# A minibinder and its mutants against a bacterial mobilisation domain

The target was a bacterial mobilisation domain-containing protein.

Target sequence: MAKRVRNIQLHFMVTEQERSFITEKMEQLGTKNLGAYLRKMAVDGYVIQLDLSDIRELVSLLRRTSNSLNQLTKRVHETGNIYGDDIEELRESFDKLWETADEILCRLSTI

Starting binder: SEQLRRVFKRALDATLALVELGSDEEQSRRADRIISSLEEIAEIAAEGGDYQAILDQFEADLAEDERYIAEAERRQ

In silico complex, binder last:
């Protein structure tokens, strides 16, 4: 039978100002999961920030990739050919997109 | 989420495979849908929204796309 991994409770008190600061930090990171935020801060020993601009950059990269895919599709349709240089350029763009996405999504997954 | 990370990688791999299959309208439609769905999920995540239900549906649709790719590759 599977057991719960997290089975130990921690309790502590904070002031109103401390709670407000925690809330502000969580809003800057775009998270609503208090337990995950606190565990990450305490366990890693670093100030780890997930900036909303990183996630918005991922959206921007996806939009650019979609536009490039549409342009390639139209060119192939018009010429009837898929050129190796075009595929390689698309693959390089996907590799860069994945590198950025992997870094961001890995940070989100470690909480 | 670990699910989102895995699905993201699968989606990019499937998109490239669809492009390499050719310029068929069905292949282009599937590739566009995959990328657009990733964009939608990322936009929800950027606003702190709950994307789990959309991610679950996307993963199911992606599995069907992957079956389509496998069948198309066998015909080549």
């Amino acid at each position: 039978m599977a057991k719960r991994v997290r089975n130990i409770q921690l309790h502590f008190m904070v002031t109103e100002q401390e709670r407000s600061f925690i809330t502000e930090k969580m809003e800057q990171l775009g998270t609503k999961n208090l337990g995950a935020y606190l565990r990450k801060m305490a366990v890693d020993g670093y100030v780890i920030q997930l900036d909303l601009s990183d996630i918005r950059e991922l959206v921007s990269l996806l939009r650019r990739t979609s536009n490039s895919l549409n342009q390639l599709t139209k060119r192939v349709h018009e010429t009837g050919n898929i050129y190796g240089d075009d595929i390689e350029e698309l693959r390089e763009s996907f590799d860069k997109l994945w590198e950025t996405a992997d870094e961001i999504l890995c940070r989100l997954s470690t909480i | 989420s670990e699910q989102l990370r895995r699905v993201f990688k699968r989606a990019l791999d499937a998109t490239l495979a669809l492009v390499e299959l050719g310029s068929d309208e069905e292949q282009s439609r599937r590739a566009d849908r995959i990328i657009s769905s990733l964009e939608e999920i990322a936009e929800i995540a950027a606003e702190g929204g709950d994307y789990q239900a959309i991610l679950d549906q996307f993963e199911a649709d992606l599995a069907e796309d992957e079956r389509y790719i496998a069948e198309a590759e066998r015909r080549q």

All structures and effects described here came from a structure prediction model rather than measurement, and real binding may differ.

## Helix 1 and its surroundings

The binder was first modified through F8R, and its predicted affinity for the target fell. In the starting design, F8 on binder helix 1 sat among the target's L58, L62, W98, A101 and L105. With arginine there, the binder could not be placed reliably. Burying a charge in such a greasy pocket was probably costly.

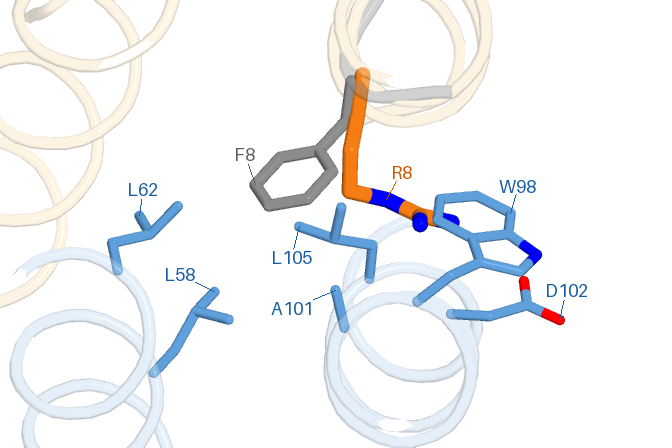
F8R laid onto the starting pose, with the old side chain gray, the new one orange, and target residues including L58, L62, W98 and L105 blue. Here and below, any dashes link polar atoms that lie close in one sampled model; only those that persist from model to model count as bonds in the text.

R5G/A42M lowered predicted binding. The binder's R5 had formed a salt bridge with target D102 and rested against L105 and C106, while A42, on helix 2, only grazed target I55, V59 and L62. The mutant had no dependable binding geometry. Glycine removes the side chain and tends to loosen helices, a plausible cause, but the effects of the two mutations could not be separated.

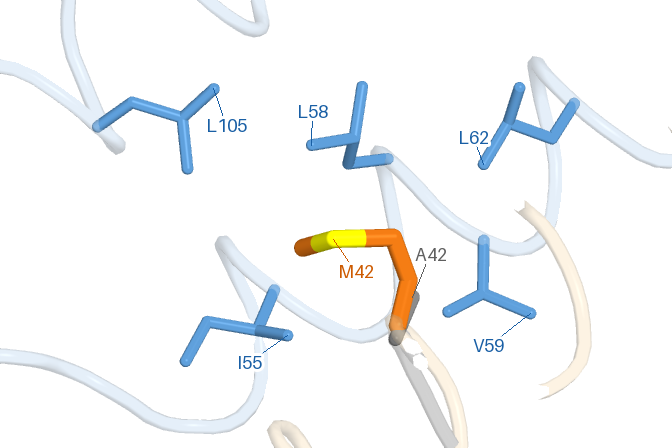
A42M beside target I55, L58, V59, L62 and L105.

In modelled binding, the T15V mutant was impaired. T15 on helix 1 had touched the target's F94, and the position of the mutant binder was uncertain. Valine is about the size of threonine, so the loss of the hydroxyl may have mattered, although the contacts did not show why.

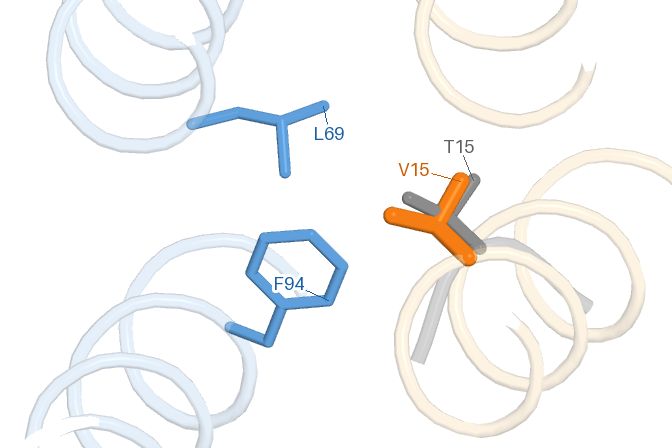
T15V with target L69 and F94.

With L16M/F58L, the binder's expected affinity dropped. Its L16 had lain against target L90, R91 and F94, whereas F58, on helix 3, had no consistent contact with the target. No trustworthy complex emerged, leaving it open whether the interface, the binder's own fold or both had suffered.

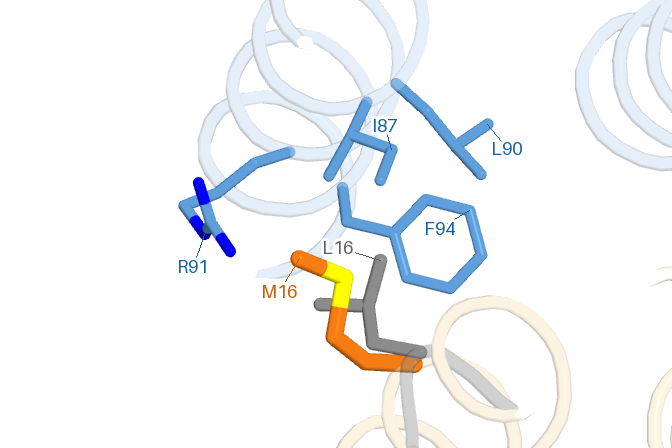
L16M laid onto the starting pose, near target I87, L90, R91 and F94.

F8V weakened computed binding, and the starting design remained the parent. Valine kept the position hydrophobic, but the model found no convincing fit. A short, branched side chain probably could not span the space between target L62, W98 and L105 as the phenyl ring had.

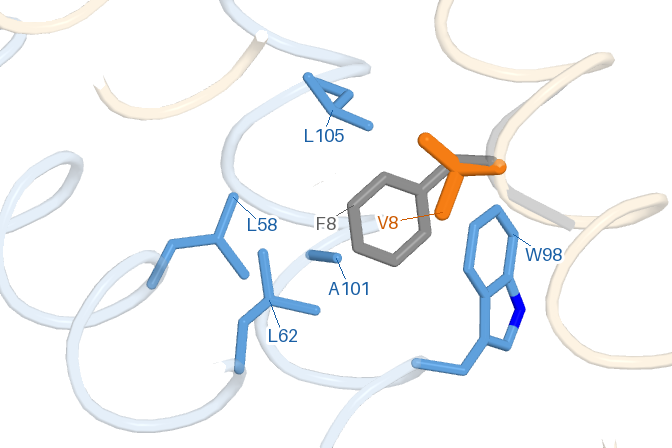
F8V overlaid on the starting pose, among target L58, L62, W98, A101 and L105.

## The loop after helix 1

As for predicted binding, the S23L mutant was greatly improved. Serine in this binder loop had touched the target's V76. Leucine instead settled against L72, and its backbone formed a hydrogen bond to target H77. Burying a larger nonpolar side chain and anchoring the loop seemed to outweigh a lost contact between binder L16 and target L90. This mutant became the parent.

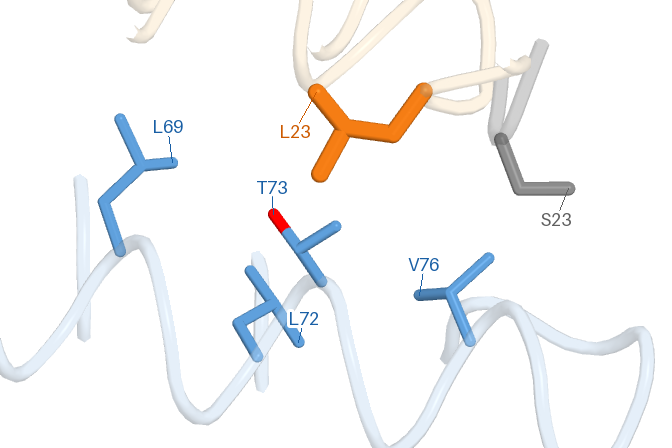
S23L with target L69, L72, T73 and V76.

## Around the target's L62, W98 and L105

The new parent was modified through F8M, and its predicted affinity fell sharply. Methionine still reached target L58, L62, W98 and A101, but traded L105 for L97. The pocket remained occupied, which suggested that a flexible chain was a poor substitute for the flat, rigid ring.

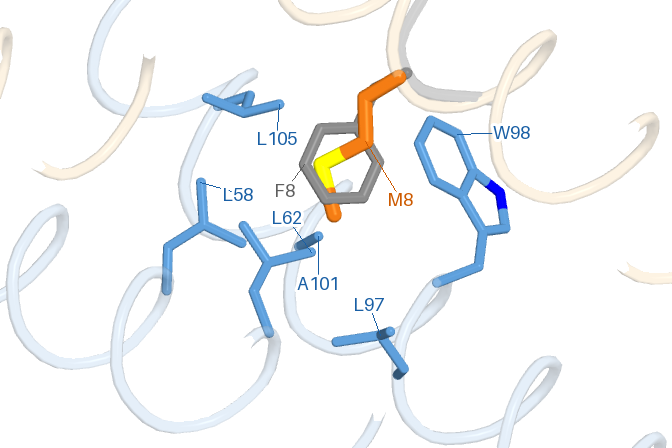
F8M among target L58, L62, L97, W98, A101 and L105.

R5K greatly reduced modelled binding. Lysine kept the salt bridge to target D102 and the contact with L105, while exchanging C106 for W98. Elsewhere, binder E39 gained a salt bridge to target R63. Positive charge alone was apparently insufficient at position 5, where arginine's reach and broad guanidinium group may have fitted better.

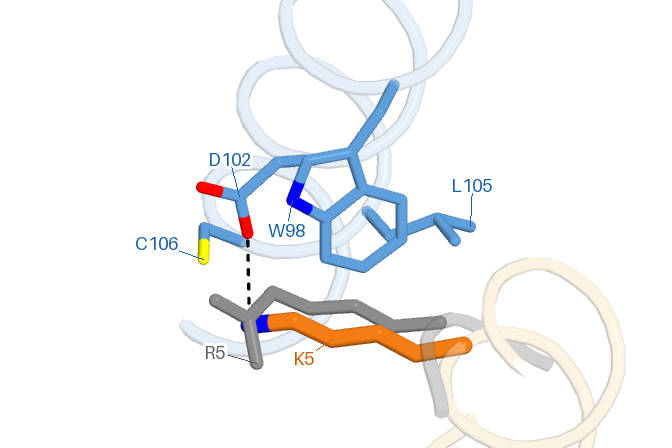
R5K beside target W98, D102, L105 and C106.

In computed binding, the E39W mutant was impaired. The parent's E39, on helix 2, lay against target L62 and R63. Tryptophan kept only R63, and the binder's nearby E43 lost its salt bridge to that arginine. The bulky indole may have disturbed R63 without fitting against L62.

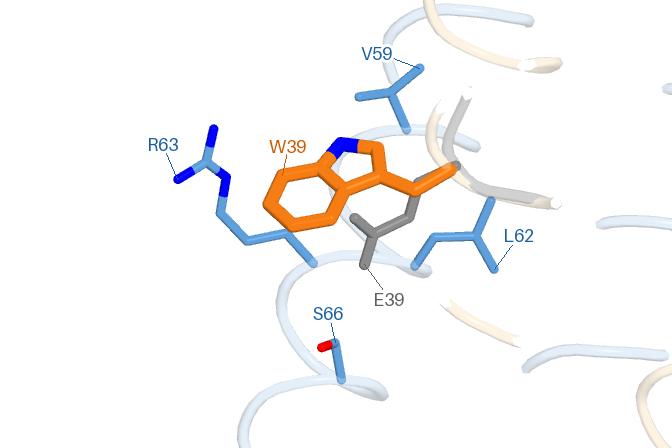
E39W with target V59, L62, R63 and S66.

When the binder carried F8W, its expected affinity fell steeply. Tryptophan retained target L58, L62, W98 and A101 but lost L105, and binder E39 no longer leaned on target R63. The larger ring may have shifted the helices. Taken with the arginine, valine and methionine mutants, this pointed to a pocket closely matched to phenylalanine.

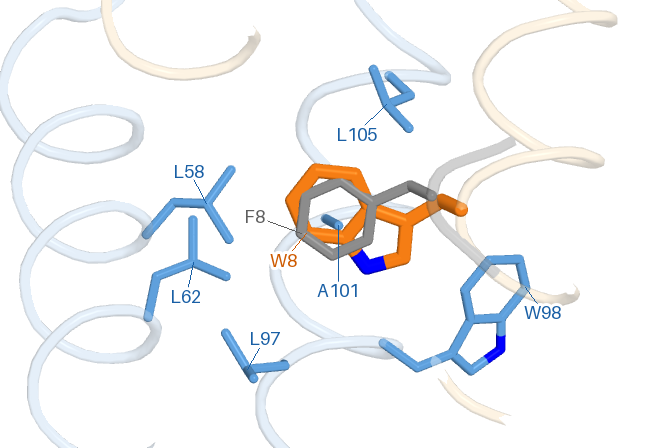
F8W among target L58, L62, L97, W98, A101 and L105.

## The edge near the target's C-terminus

A45I kept predicted binding about steady and was not carried forward. Like alanine, isoleucine at this helix 2 position touched target I55, and it also reached L108. In the loop, binder L23 picked up target L69. The added hydrophobic contact brought no clear benefit.

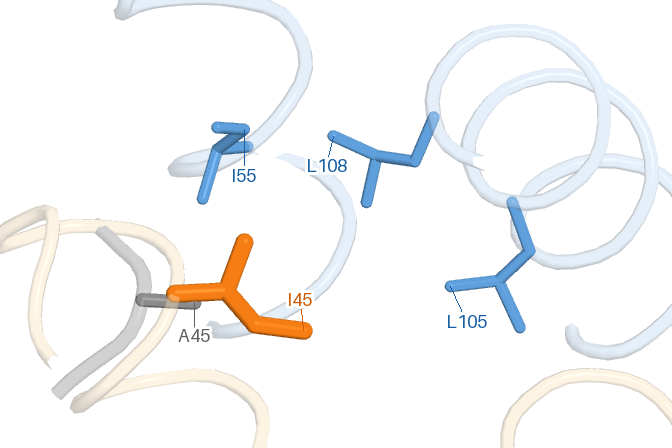
A45I near target I55, L105 and L108.

The S1H mutant was severely impaired in modelled binding. At the binder's N-terminus, S1 had made a backbone hydrogen bond to target S109, whereas histidine rested against L108. The backbone hydrogen bond between binder L23 and target H77 also disappeared, so a change at one end may have altered how the whole binder sat.

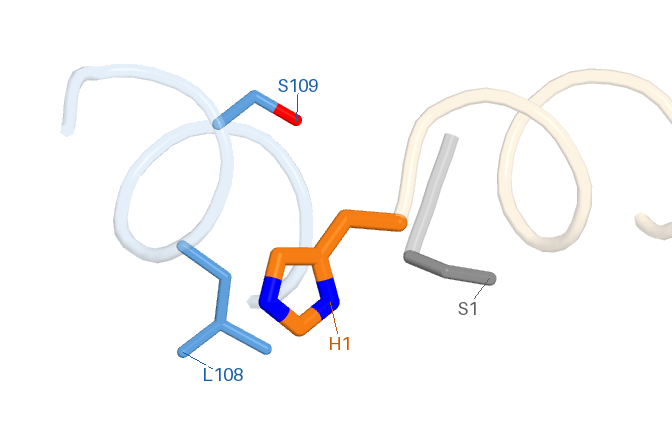
S1H beside target L108 and S109.

## Around the target's F94 and H77

The binder was next altered through L16M, and its predicted affinity rose. In the parent, L16 touched target R91 and F94. Methionine kept both and reached L90, perhaps because its unbranched chain followed this surface more easily, although binder E39 lost its packing against target R63. The earlier L16M/F58L mutant had differed in both its second mutation and its parent, so its poor result had not been a verdict on methionine. L16M/S23L became the parent.

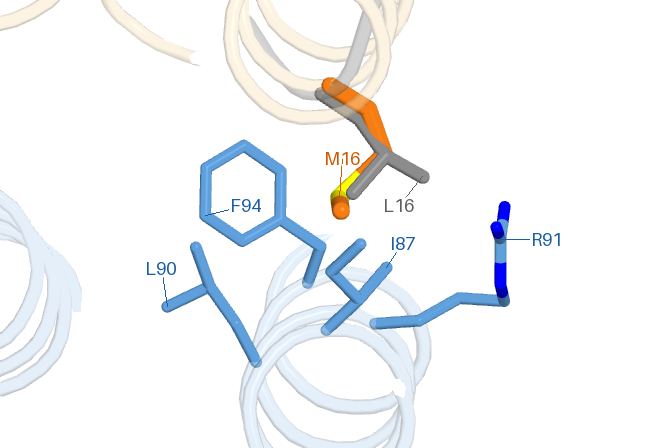
L16M with target I87, L90, R91 and F94.

D32L left computed binding essentially level. D32, on helix 2, had only brushed target N70, while leucine met L69, N70 and T73. Binder L23 gained target T73 and I82, and binder S28 also gained T73. However, binder M16 lost target L90, and E39 lost a hydrogen bond to target S66. The gains and losses may have cancelled, and the parent was kept.

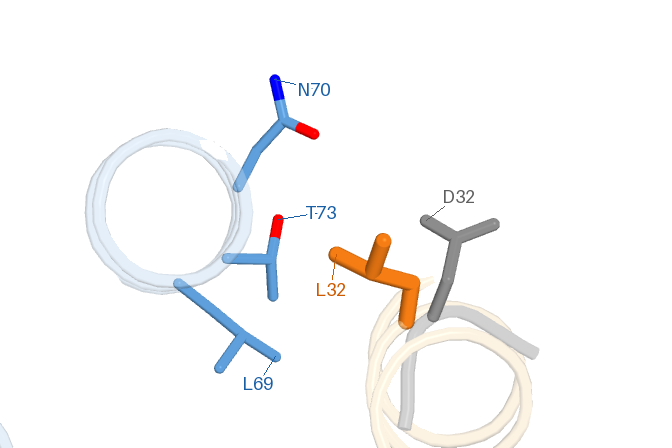
D32L beside target L69, N70 and T73.

In predicted binding, the E25K mutant was much worse. E25, near the start of helix 2, had made only glancing contact with target H77, yet with lysine the binder had no well-defined placement. That contact hardly explained the loss. Reversing the charge may have destabilized the helix's N-terminal end, where acidic residues are generally favored.

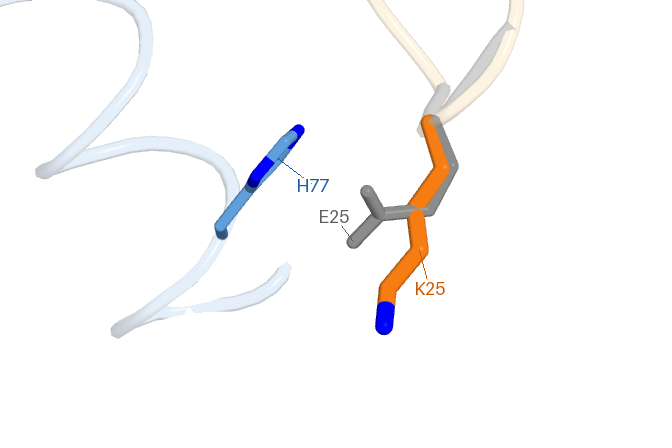
E25K laid onto the parent's pose, next to target H77.

With T15Y, the binder's modelled affinity dropped a long way. Threonine had sat against target F94, and the tyrosine mutant could not be positioned with any certainty. The large ring probably crowded the interface. Since valine had also fared poorly in the starting design, both size and polarity seemed to matter here.

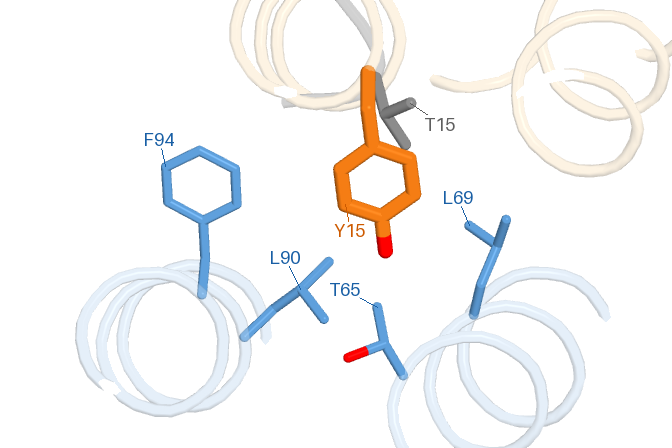
T15Y with target T65, L69, L90 and F94.

L23M lowered expected binding. Methionine in the loop touched target L69, giving up leucine's contact with L72 and its backbone hydrogen bond to H77. Binder S28 also lost its hydrogen bond to H77, and M16 slipped away from target L90. Leucine's shape, beyond its hydrophobicity, appeared to help hold the loop in place.

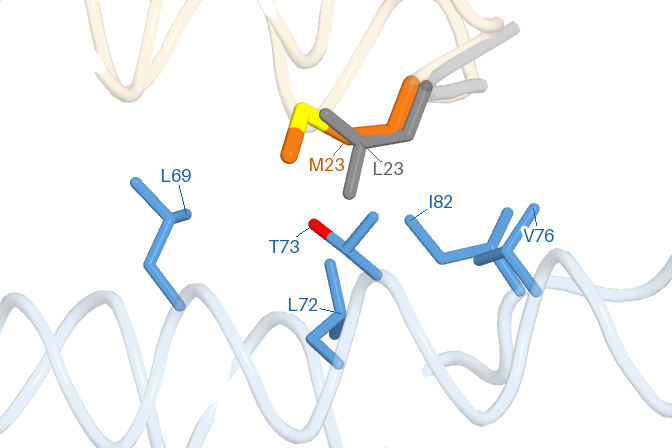
L23M among target L69, L72, T73, V76 and I82.

## Helix 2 opposite the target's L62 and R63

For the E39I/A42M mutant, predicted binding was improved, and both mutations were kept. The parent's E39 had formed a hydrogen bond to target S66, whereas isoleucine nestled against L62 and R63. Binder M42 skimmed target I55, V59 and L62, as alanine had, and extended that light contact to L58 and L105. More nonpolar coverage of this target helix may have helped. Neither mutation was tried alone, and A42M had also appeared in an unfavorable pair with R5G, so the credit belonged to the combination.

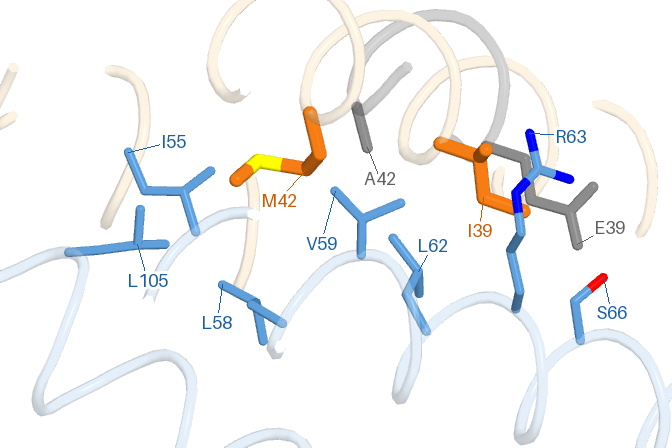
E39I/A42M with target I55, L58, V59, L62, R63, S66 and L105.

## The interface as a whole

The best design of the series was L16M/S23L/E39I/A42M. It had a confidently modelled interface and was predicted to bind far better than the starting design.

Final binder: SEQLRRVFKRALDATMALVELGLDEEQSRRADRIISSLIEIMEIAAEGGDYQAILDQFEADLAEDERYIAEAERRQ

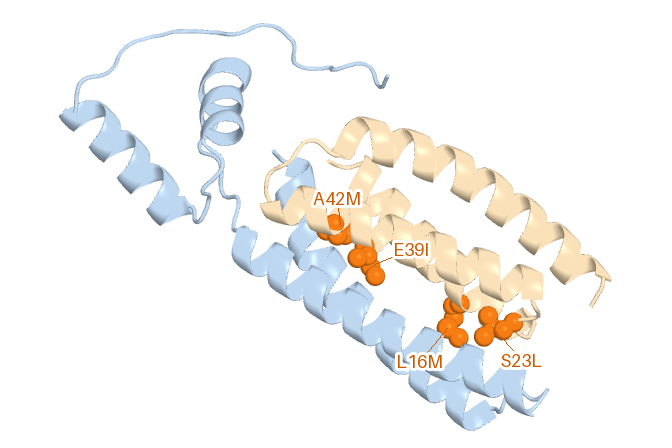
The whole final complex, with the target pale blue, the binder pale orange, and the side chains that differ from the start as orange spheres.

The predictions favored a binder that laid helix 1 along the target's hydrophobic face. Phenylalanine at position 8 filled the pocket lined by target L58, L62, W98 and L105, supported by binder L4, L12 and V19. Beside target F94, the preferred residues were a small threonine at 15 and a flexible methionine at 16. Salt bridges bordered this core, joining binder R5 to target D102, E20 to R91 and E43 to R63.

In the loop, the predictions favored leucine at 23 against target L72, with its backbone and binder S28 both hydrogen bonded to target H77. On helix 2, they favored isoleucine at 39 together with methionine at 42.

They argued against every tested replacement for binder F8 or T15, as well as histidine at 1, lysine at 5 or 25, methionine at 23 and tryptophan at 39. Extra hydrophobic contact at 32 or 45 made little difference. In the model, this target rewarded nonpolar side chains only where their shape fitted the surface.